Interviewer: The target is large ribosomal subunit protein uL29 from a Patescibacteria bacterium: MKLKEIRAKSVSDLQKLLAEKRETLRDIRFKVSQNQHKNYNELGVLKSDIAQILTVMKEMKLVDELSNKDSK

The starting binder is a nanobody, numbered sequentially along its chain: DVQLVESGGGLVQPGGSLRLSCAYSGSTSSIYLVDWYRQAPGKERELVAGIIKGSSIYADSTNYADSVKGRFTISRDSAKNTVYLQMNSLKPEDTAVYYCNAETYERGELYDYWGQGTQVTVSS

Designer: Every structure and outcome here is a model's prediction, untested by experiment.

Interviewer: The first trial makes S55W and Y58F in CDR2. Ser55 touches target Lys61, and Tyr58 rests against target Val11, Gln15 and Met57. Would ordering this give me a better binder than the starting design, our reference?

Designer: No, a worse one is predicted. Trp55 reaches target Val11, Gln15, Met57, Met60 and Lys61, but Phe58 touches only Val11 and Ser12, and the binder's Ile57 loses its contacts. The bulky tryptophan may displace its neighbours.

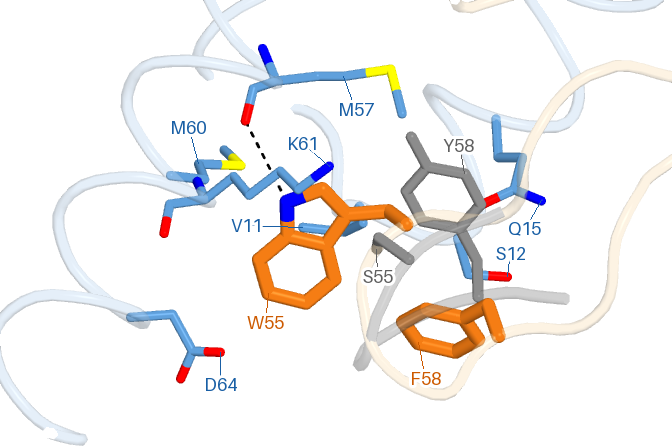
S55W and Y58F near target Val11, Met57 and Lys61, with old side chains gray, new ones orange and target residues blue. Dashes in these pictures mark polar contacts in a single prediction; a bond that most other predictions lack is treated as absent in the text.

Interviewer: Take L33P in CDR1 and G108L in CDR3. Leu33 contacts target Arg22, while Gly108 grazes target Ala51. Is this a gain-of-binding variant?

Designer: No, it is predicted to lose binding badly, with no reliable placement on the target. Proline could distort the backbone, or leucine could crowd a tight turn.

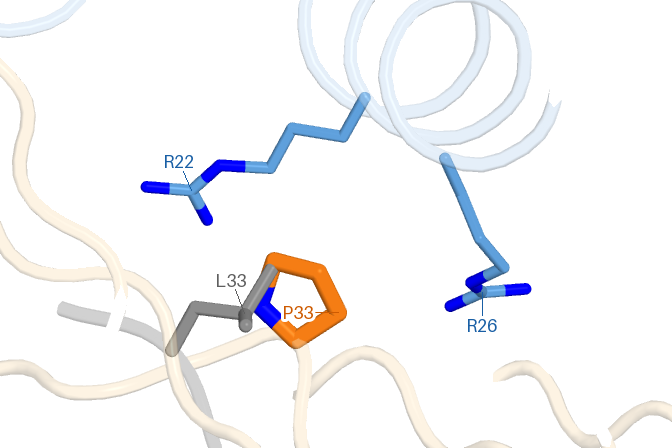
L33P with target Arg22 and Arg26.

Interviewer: What about E103W and L110V in CDR3? Glu103 forms a salt bridge with target Arg22, and Leu110 lies against target Lys47 and Ile50. Would binding be unaffected?

Designer: No, predicted binding drops sharply, and the complex is too uncertain to read. Tryptophan removes a charge suited to arginine and valine has less reach, so either could contribute.

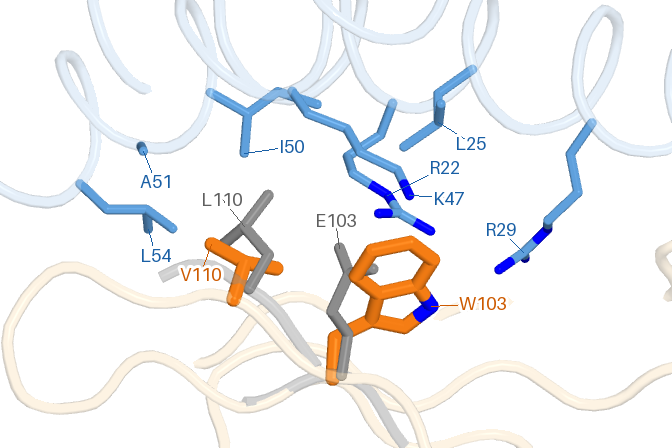
E103W and L110V overlaid on the reference pose, near target Arg22, Lys47 and Ile50.

Interviewer: CDR1's Asp35 bridges target Arg22 and Arg26, and CDR2's Ile52 contacts target Leu18 and Ala19. What would you expect from D35N with I52D?

Designer: Expect much weaker binding, with no dependable binding mode. The pair neutralises an acid between two arginines and puts a charge against a nonpolar patch, both plausibly costly.

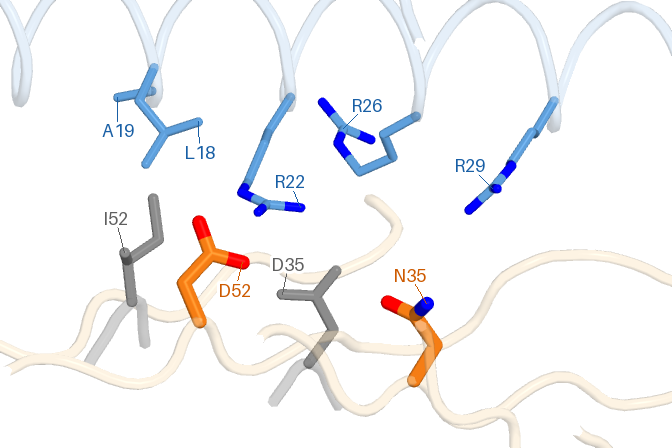
D35N and I52D with target Leu18, Ala19, Arg22 and Arg26.

Interviewer: Now D35N comes with L110I, changing that same acid and the leucine beside target Lys47 and Ile50. What is the expected outcome?

Designer: Likely severely impaired relative to the reference. The model cannot settle on a complex. Isoleucine keeps the hydrophobic character, so I suspect the lost charge, though its different branching could matter too.

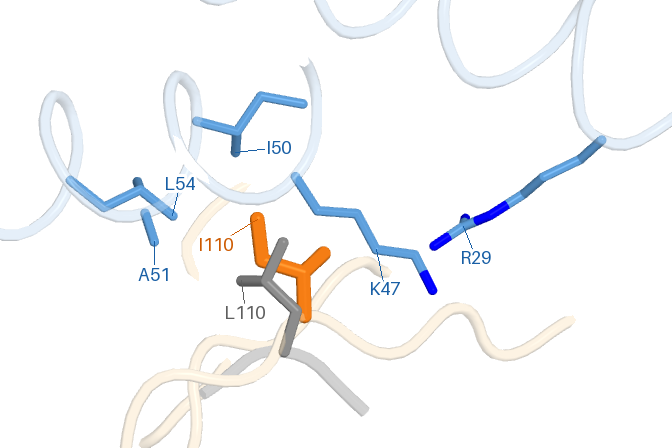
L110I with target Lys47 and Ile50.

Interviewer: Consider Y32F in CDR1 and G54S in CDR2. Tyr32 hydrogen-bonds to target Arg22 and leans on it and Leu54. Gly54 has no consistent contact. Would this variant lose grip?

Designer: Yes, its predicted grip loosens greatly, leaving no trustworthy arrangement. Phenylalanine lacks the hydrogen-bonding hydroxyl, while serine might restrict a bend that glycine allows.

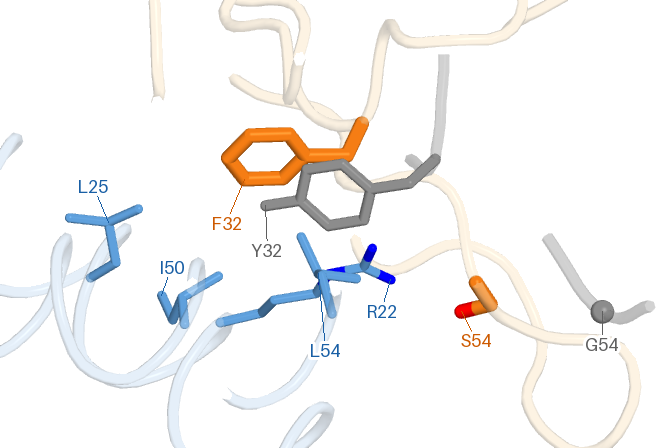
Y32F and G54S with target Arg22 and Leu54.

Interviewer: Next come G50W in CDR2 and D112Q in CDR3. Gly50 only brushes target Arg26, and Asp112 forms a salt bridge with target Arg29. Would ordering this give me a better binder?

Designer: Yes, a better one is predicted, and it becomes the reference. Trp50 lies against target Ala19 and Arg26. Gln112 still touches Arg29, whose salt bridge passes to the binder's Glu103. The binder loses Tyr32's hydrogen bond to target Arg22 and Tyr37's contact with target Phe30. The ring may fill empty space while Glu103 compensates for the missing acid, but neither mutation is assessed alone.

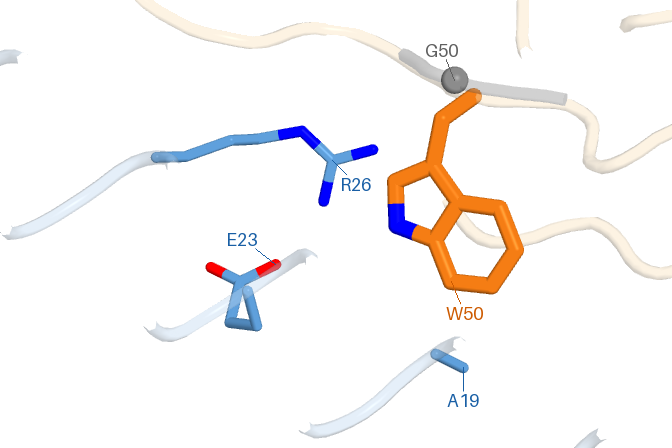
G50W with target Ala19, Glu23 and Arg26.

Interviewer: On that reference, take L33T and E103D. Leu33 touches target Arg22, and Glu103 now bridges Arg22 and Arg29. Does this count as a gain of binding?

Designer: No, a heavy loss is predicted, without a credible complex. Aspartate keeps the charge but is one carbon shorter, perhaps too short to span both arginines. Threonine's polar, branched side chain could also contribute.

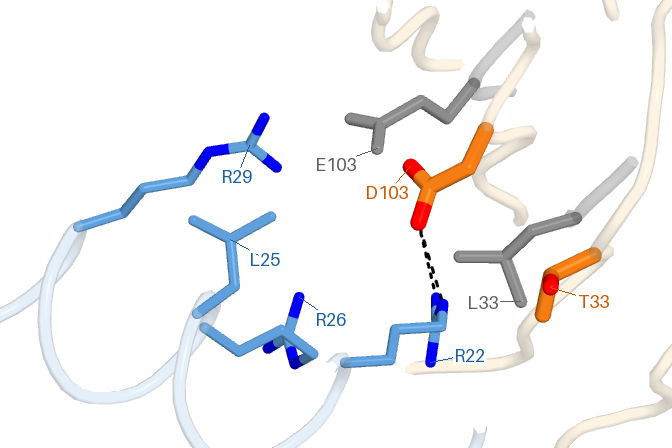
L33T and E103D with target Arg22 and Arg29.

Interviewer: Then L33A and Y105F. Leu33 meets target Arg22. CDR3's Tyr105 contacts target Ala51, Leu54 and Thr55, hydrogen-bonding to Thr55 and the Ala51 backbone. Would these leave binding unaffected?

Designer: No, predicted binding rises, making this the reference. Ala33 still touches Arg22. Phe105 gives up the hydrogen bonds and sits against target Ala51, Leu54 and Lys58. The binder's Tyr32 regains its bond to Arg22, which its Ile52 now touches too. Alanine may make room around that arginine, and phenylalanine may suit the largely nonpolar patch. The credit belongs to the pair.

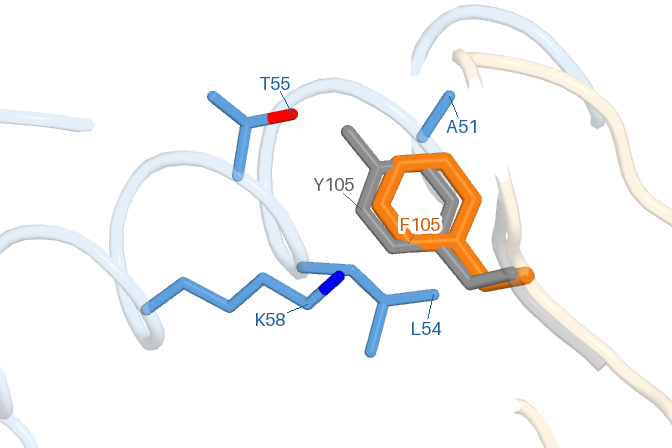
Y105F with target Ala51, Leu54, Thr55 and Lys58.

Interviewer: Tyr58 covers target Val11, Gln15 and Met57, and Glu103 pairs with target Arg22 and Arg29. What would you expect from Y58L with E103V?

Designer: Expect far weaker binding, with no convincing fit. Valine cannot form salt bridges, and leucine offers less surface than an aromatic ring. Both losses may count.

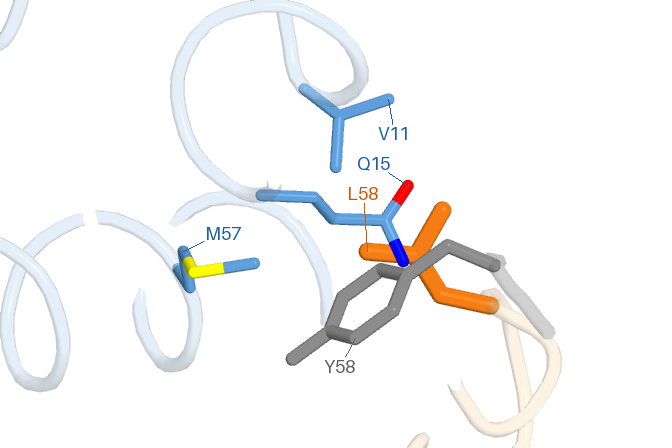
Y58L overlaid on the reference pose, near target Val11, Gln15 and Met57.

Interviewer: I57V and E103D each remove one carbon. CDR2's Ile57 touches target Met60, Lys61 and Asp64, while Glu103 spans the same two arginines. How should this compare?

Designer: Likely much impaired relative to the reference, and the placement is uncertain. E103D has now fared badly with two different partners, which suggests length matters, without clearing the valine.

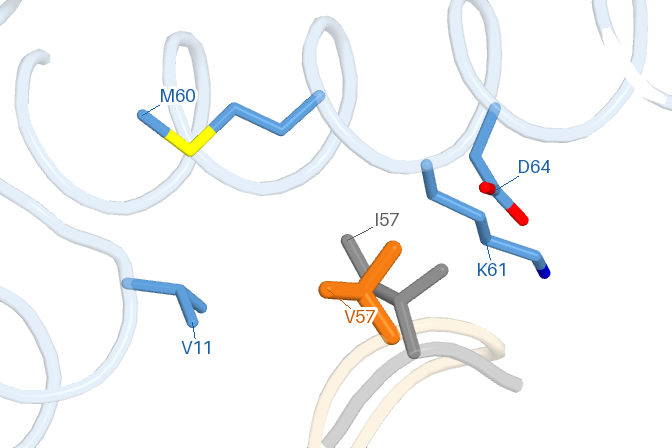
I57V overlaid on the reference pose, near target Met60, Lys61 and Asp64.

Interviewer: Take I57T and Y58S. Ile57 meets target Met60, Lys61 and Asp64, and Tyr58 meets target Val11, Gln15 and Met57. Would the binder lose grip?

Designer: Yes, the modelled grip loosens greatly. Thr57 keeps only Asp64, and Ser58 scarcely reaches Val11 and Gln15. The binder's Ser56 gains a hydrogen bond to target Asp64, and its Tyr32 touches target Leu18, but these apparently cannot replace the packing against both methionines.

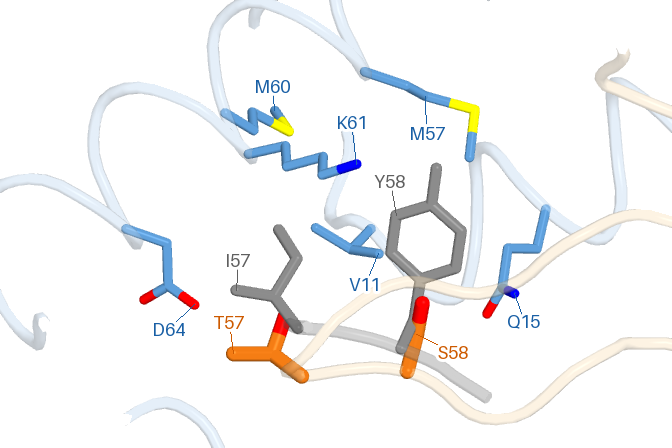
I57T and Y58S with target Val11, Gln15, Met57, Met60 and Asp64.

Interviewer: Now Y32F with Q112N. Tyr32 hydrogen-bonds to target Arg22 and touches Leu54, while Gln112 rests on target Arg29. Would ordering this give me a better binder?

Designer: No, a far worse one is predicted, with no well-defined complex. The missing hydroxyl is again a suspect, although the shorter asparagine might also lose Arg29.

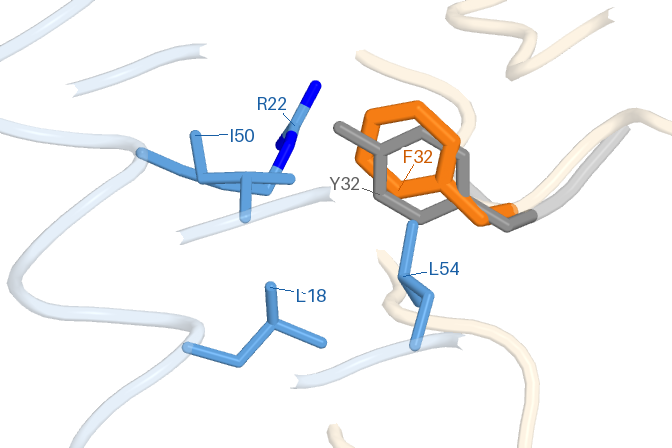
Y32F overlaid on the reference pose, near target Arg22 and Leu54.

Interviewer: Asp35 pairs with target Arg22 and Arg26, and Phe105 sits against target Ala51, Leu54 and Lys58. Is D35G with F105M a gain-of-binding variant?

Designer: No, it is predicted to lose much of its binding, and its position is unresolved. Glycine removes both salt bridges, and flexible methionine may replace a flat ring poorly.

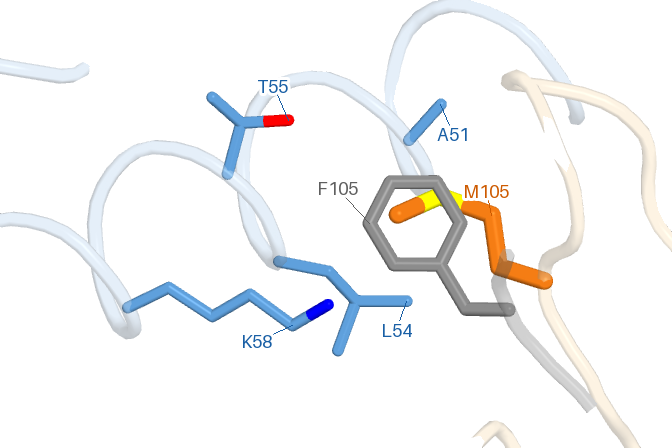
F105M overlaid on the reference pose, near target Ala51, Leu54 and Lys58.

Interviewer: What about D35Y and S55D, changing the acid at target Arg22 and Arg26 and the serine beside target Lys61? Would binding be unaffected?

Designer: No, predicted binding falls steeply, with no reliable docking. Aspartate might seem suited to Lys61, but tyrosine puts uncharged bulk between the arginines. Every variant lacking Asp35 fares badly, which points to its charge.

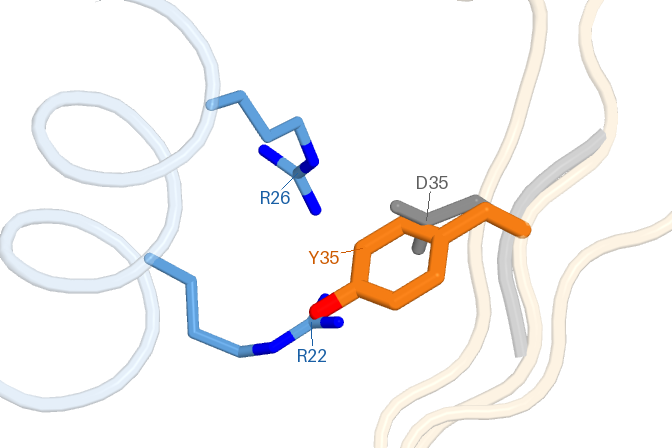
D35Y overlaid on the reference pose, near target Arg22 and Arg26.

Interviewer: Tyr32 hydrogen-bonds to target Arg22, and Glu103 bridges that arginine and Arg29. What would you expect from Y32F with E103D?

Designer: Expect much weaker binding. The model finds no dependable arrangement. Both mutations alter partners of Arg22 and may disrupt the network around it, though their shares cannot be separated.

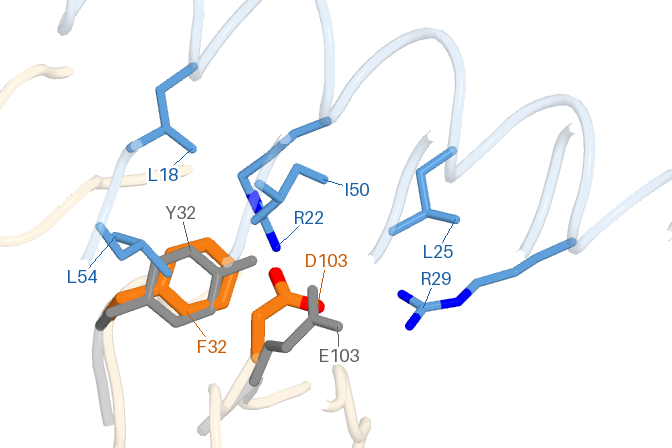
Y32F and E103D overlaid on the reference pose, near target Arg22, Arg29 and Leu54.

Interviewer: Consider Y32D with S55D. Tyr32 contacts target Arg22 and Leu54, and Ser55 touches target Lys61. What is the expected outcome?

Designer: Likely greatly impaired relative to the reference, without a credible binding mode. Nearby positive charge apparently isn't enough. Asp32 would lack the ring's reach and its packing against Leu54, while Asp55 might be repelled by target Asp64.

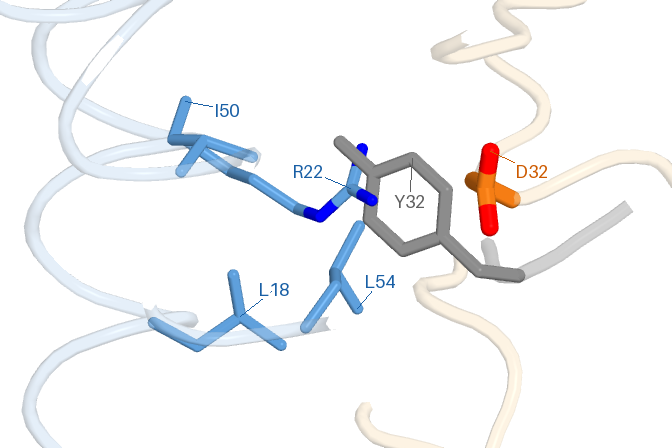
Y32D with target Leu18, Arg22 and Leu54.

Interviewer: Which design comes out best?

Designer: The one carrying L33A, G50W, Y105F and D112Q: DVQLVESGGGLVQPGGSLRLSCAYSGSTSSIYAVDWYRQAPGKERELVAWIIKGSSIYADSTNYADSVKGRFTISRDSAKNTVYLQMNSLKPEDTAVYYCNAETFERGELYQYWGQGTQVTVSS

It is predicted to bind far better than the start, with moderate confidence in its interface.

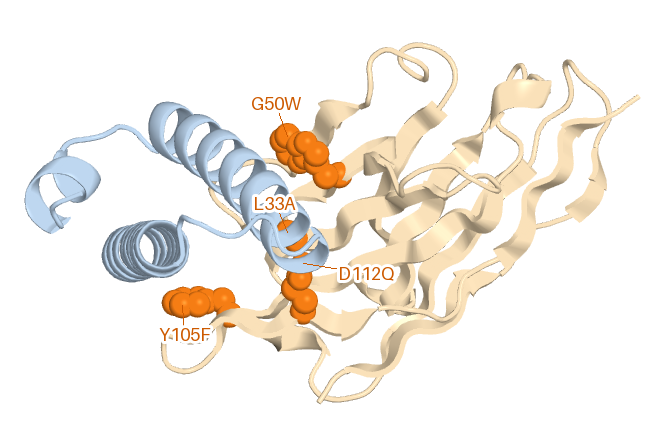
The whole final complex, with the target pale blue, the binder pale orange and side chains that differ from the start as orange spheres.

Interviewer: What does this target want from a binder?

Designer: The predictions favor well-placed acids facing its helical arginines: binder Asp35 for target Arg22 and Arg26, and the longer Glu103 for target Arg22 and Arg29. Tyrosine at binder position 32 adds a hydrogen bond to Arg22, while small Ala33 and neutral Gln112 fit alongside.

Around that charged centre, they favor substantial hydrophobic side chains. The binder's Trp50 and Ile52 cover the area around target Ala19, its Phe105 meets target Ala51 and Leu54, and its Leu110 meets target Lys47 and Ile50. Its Ile57 and Tyr58 cover target Met60 and Met57, respectively.

They disfavor removing or shortening the two central acids, replacing Tyr32, shrinking binder positions 57 and 58, and putting tryptophan or aspartate at 55. Since every trial changes two residues, each single-position preference remains an inference.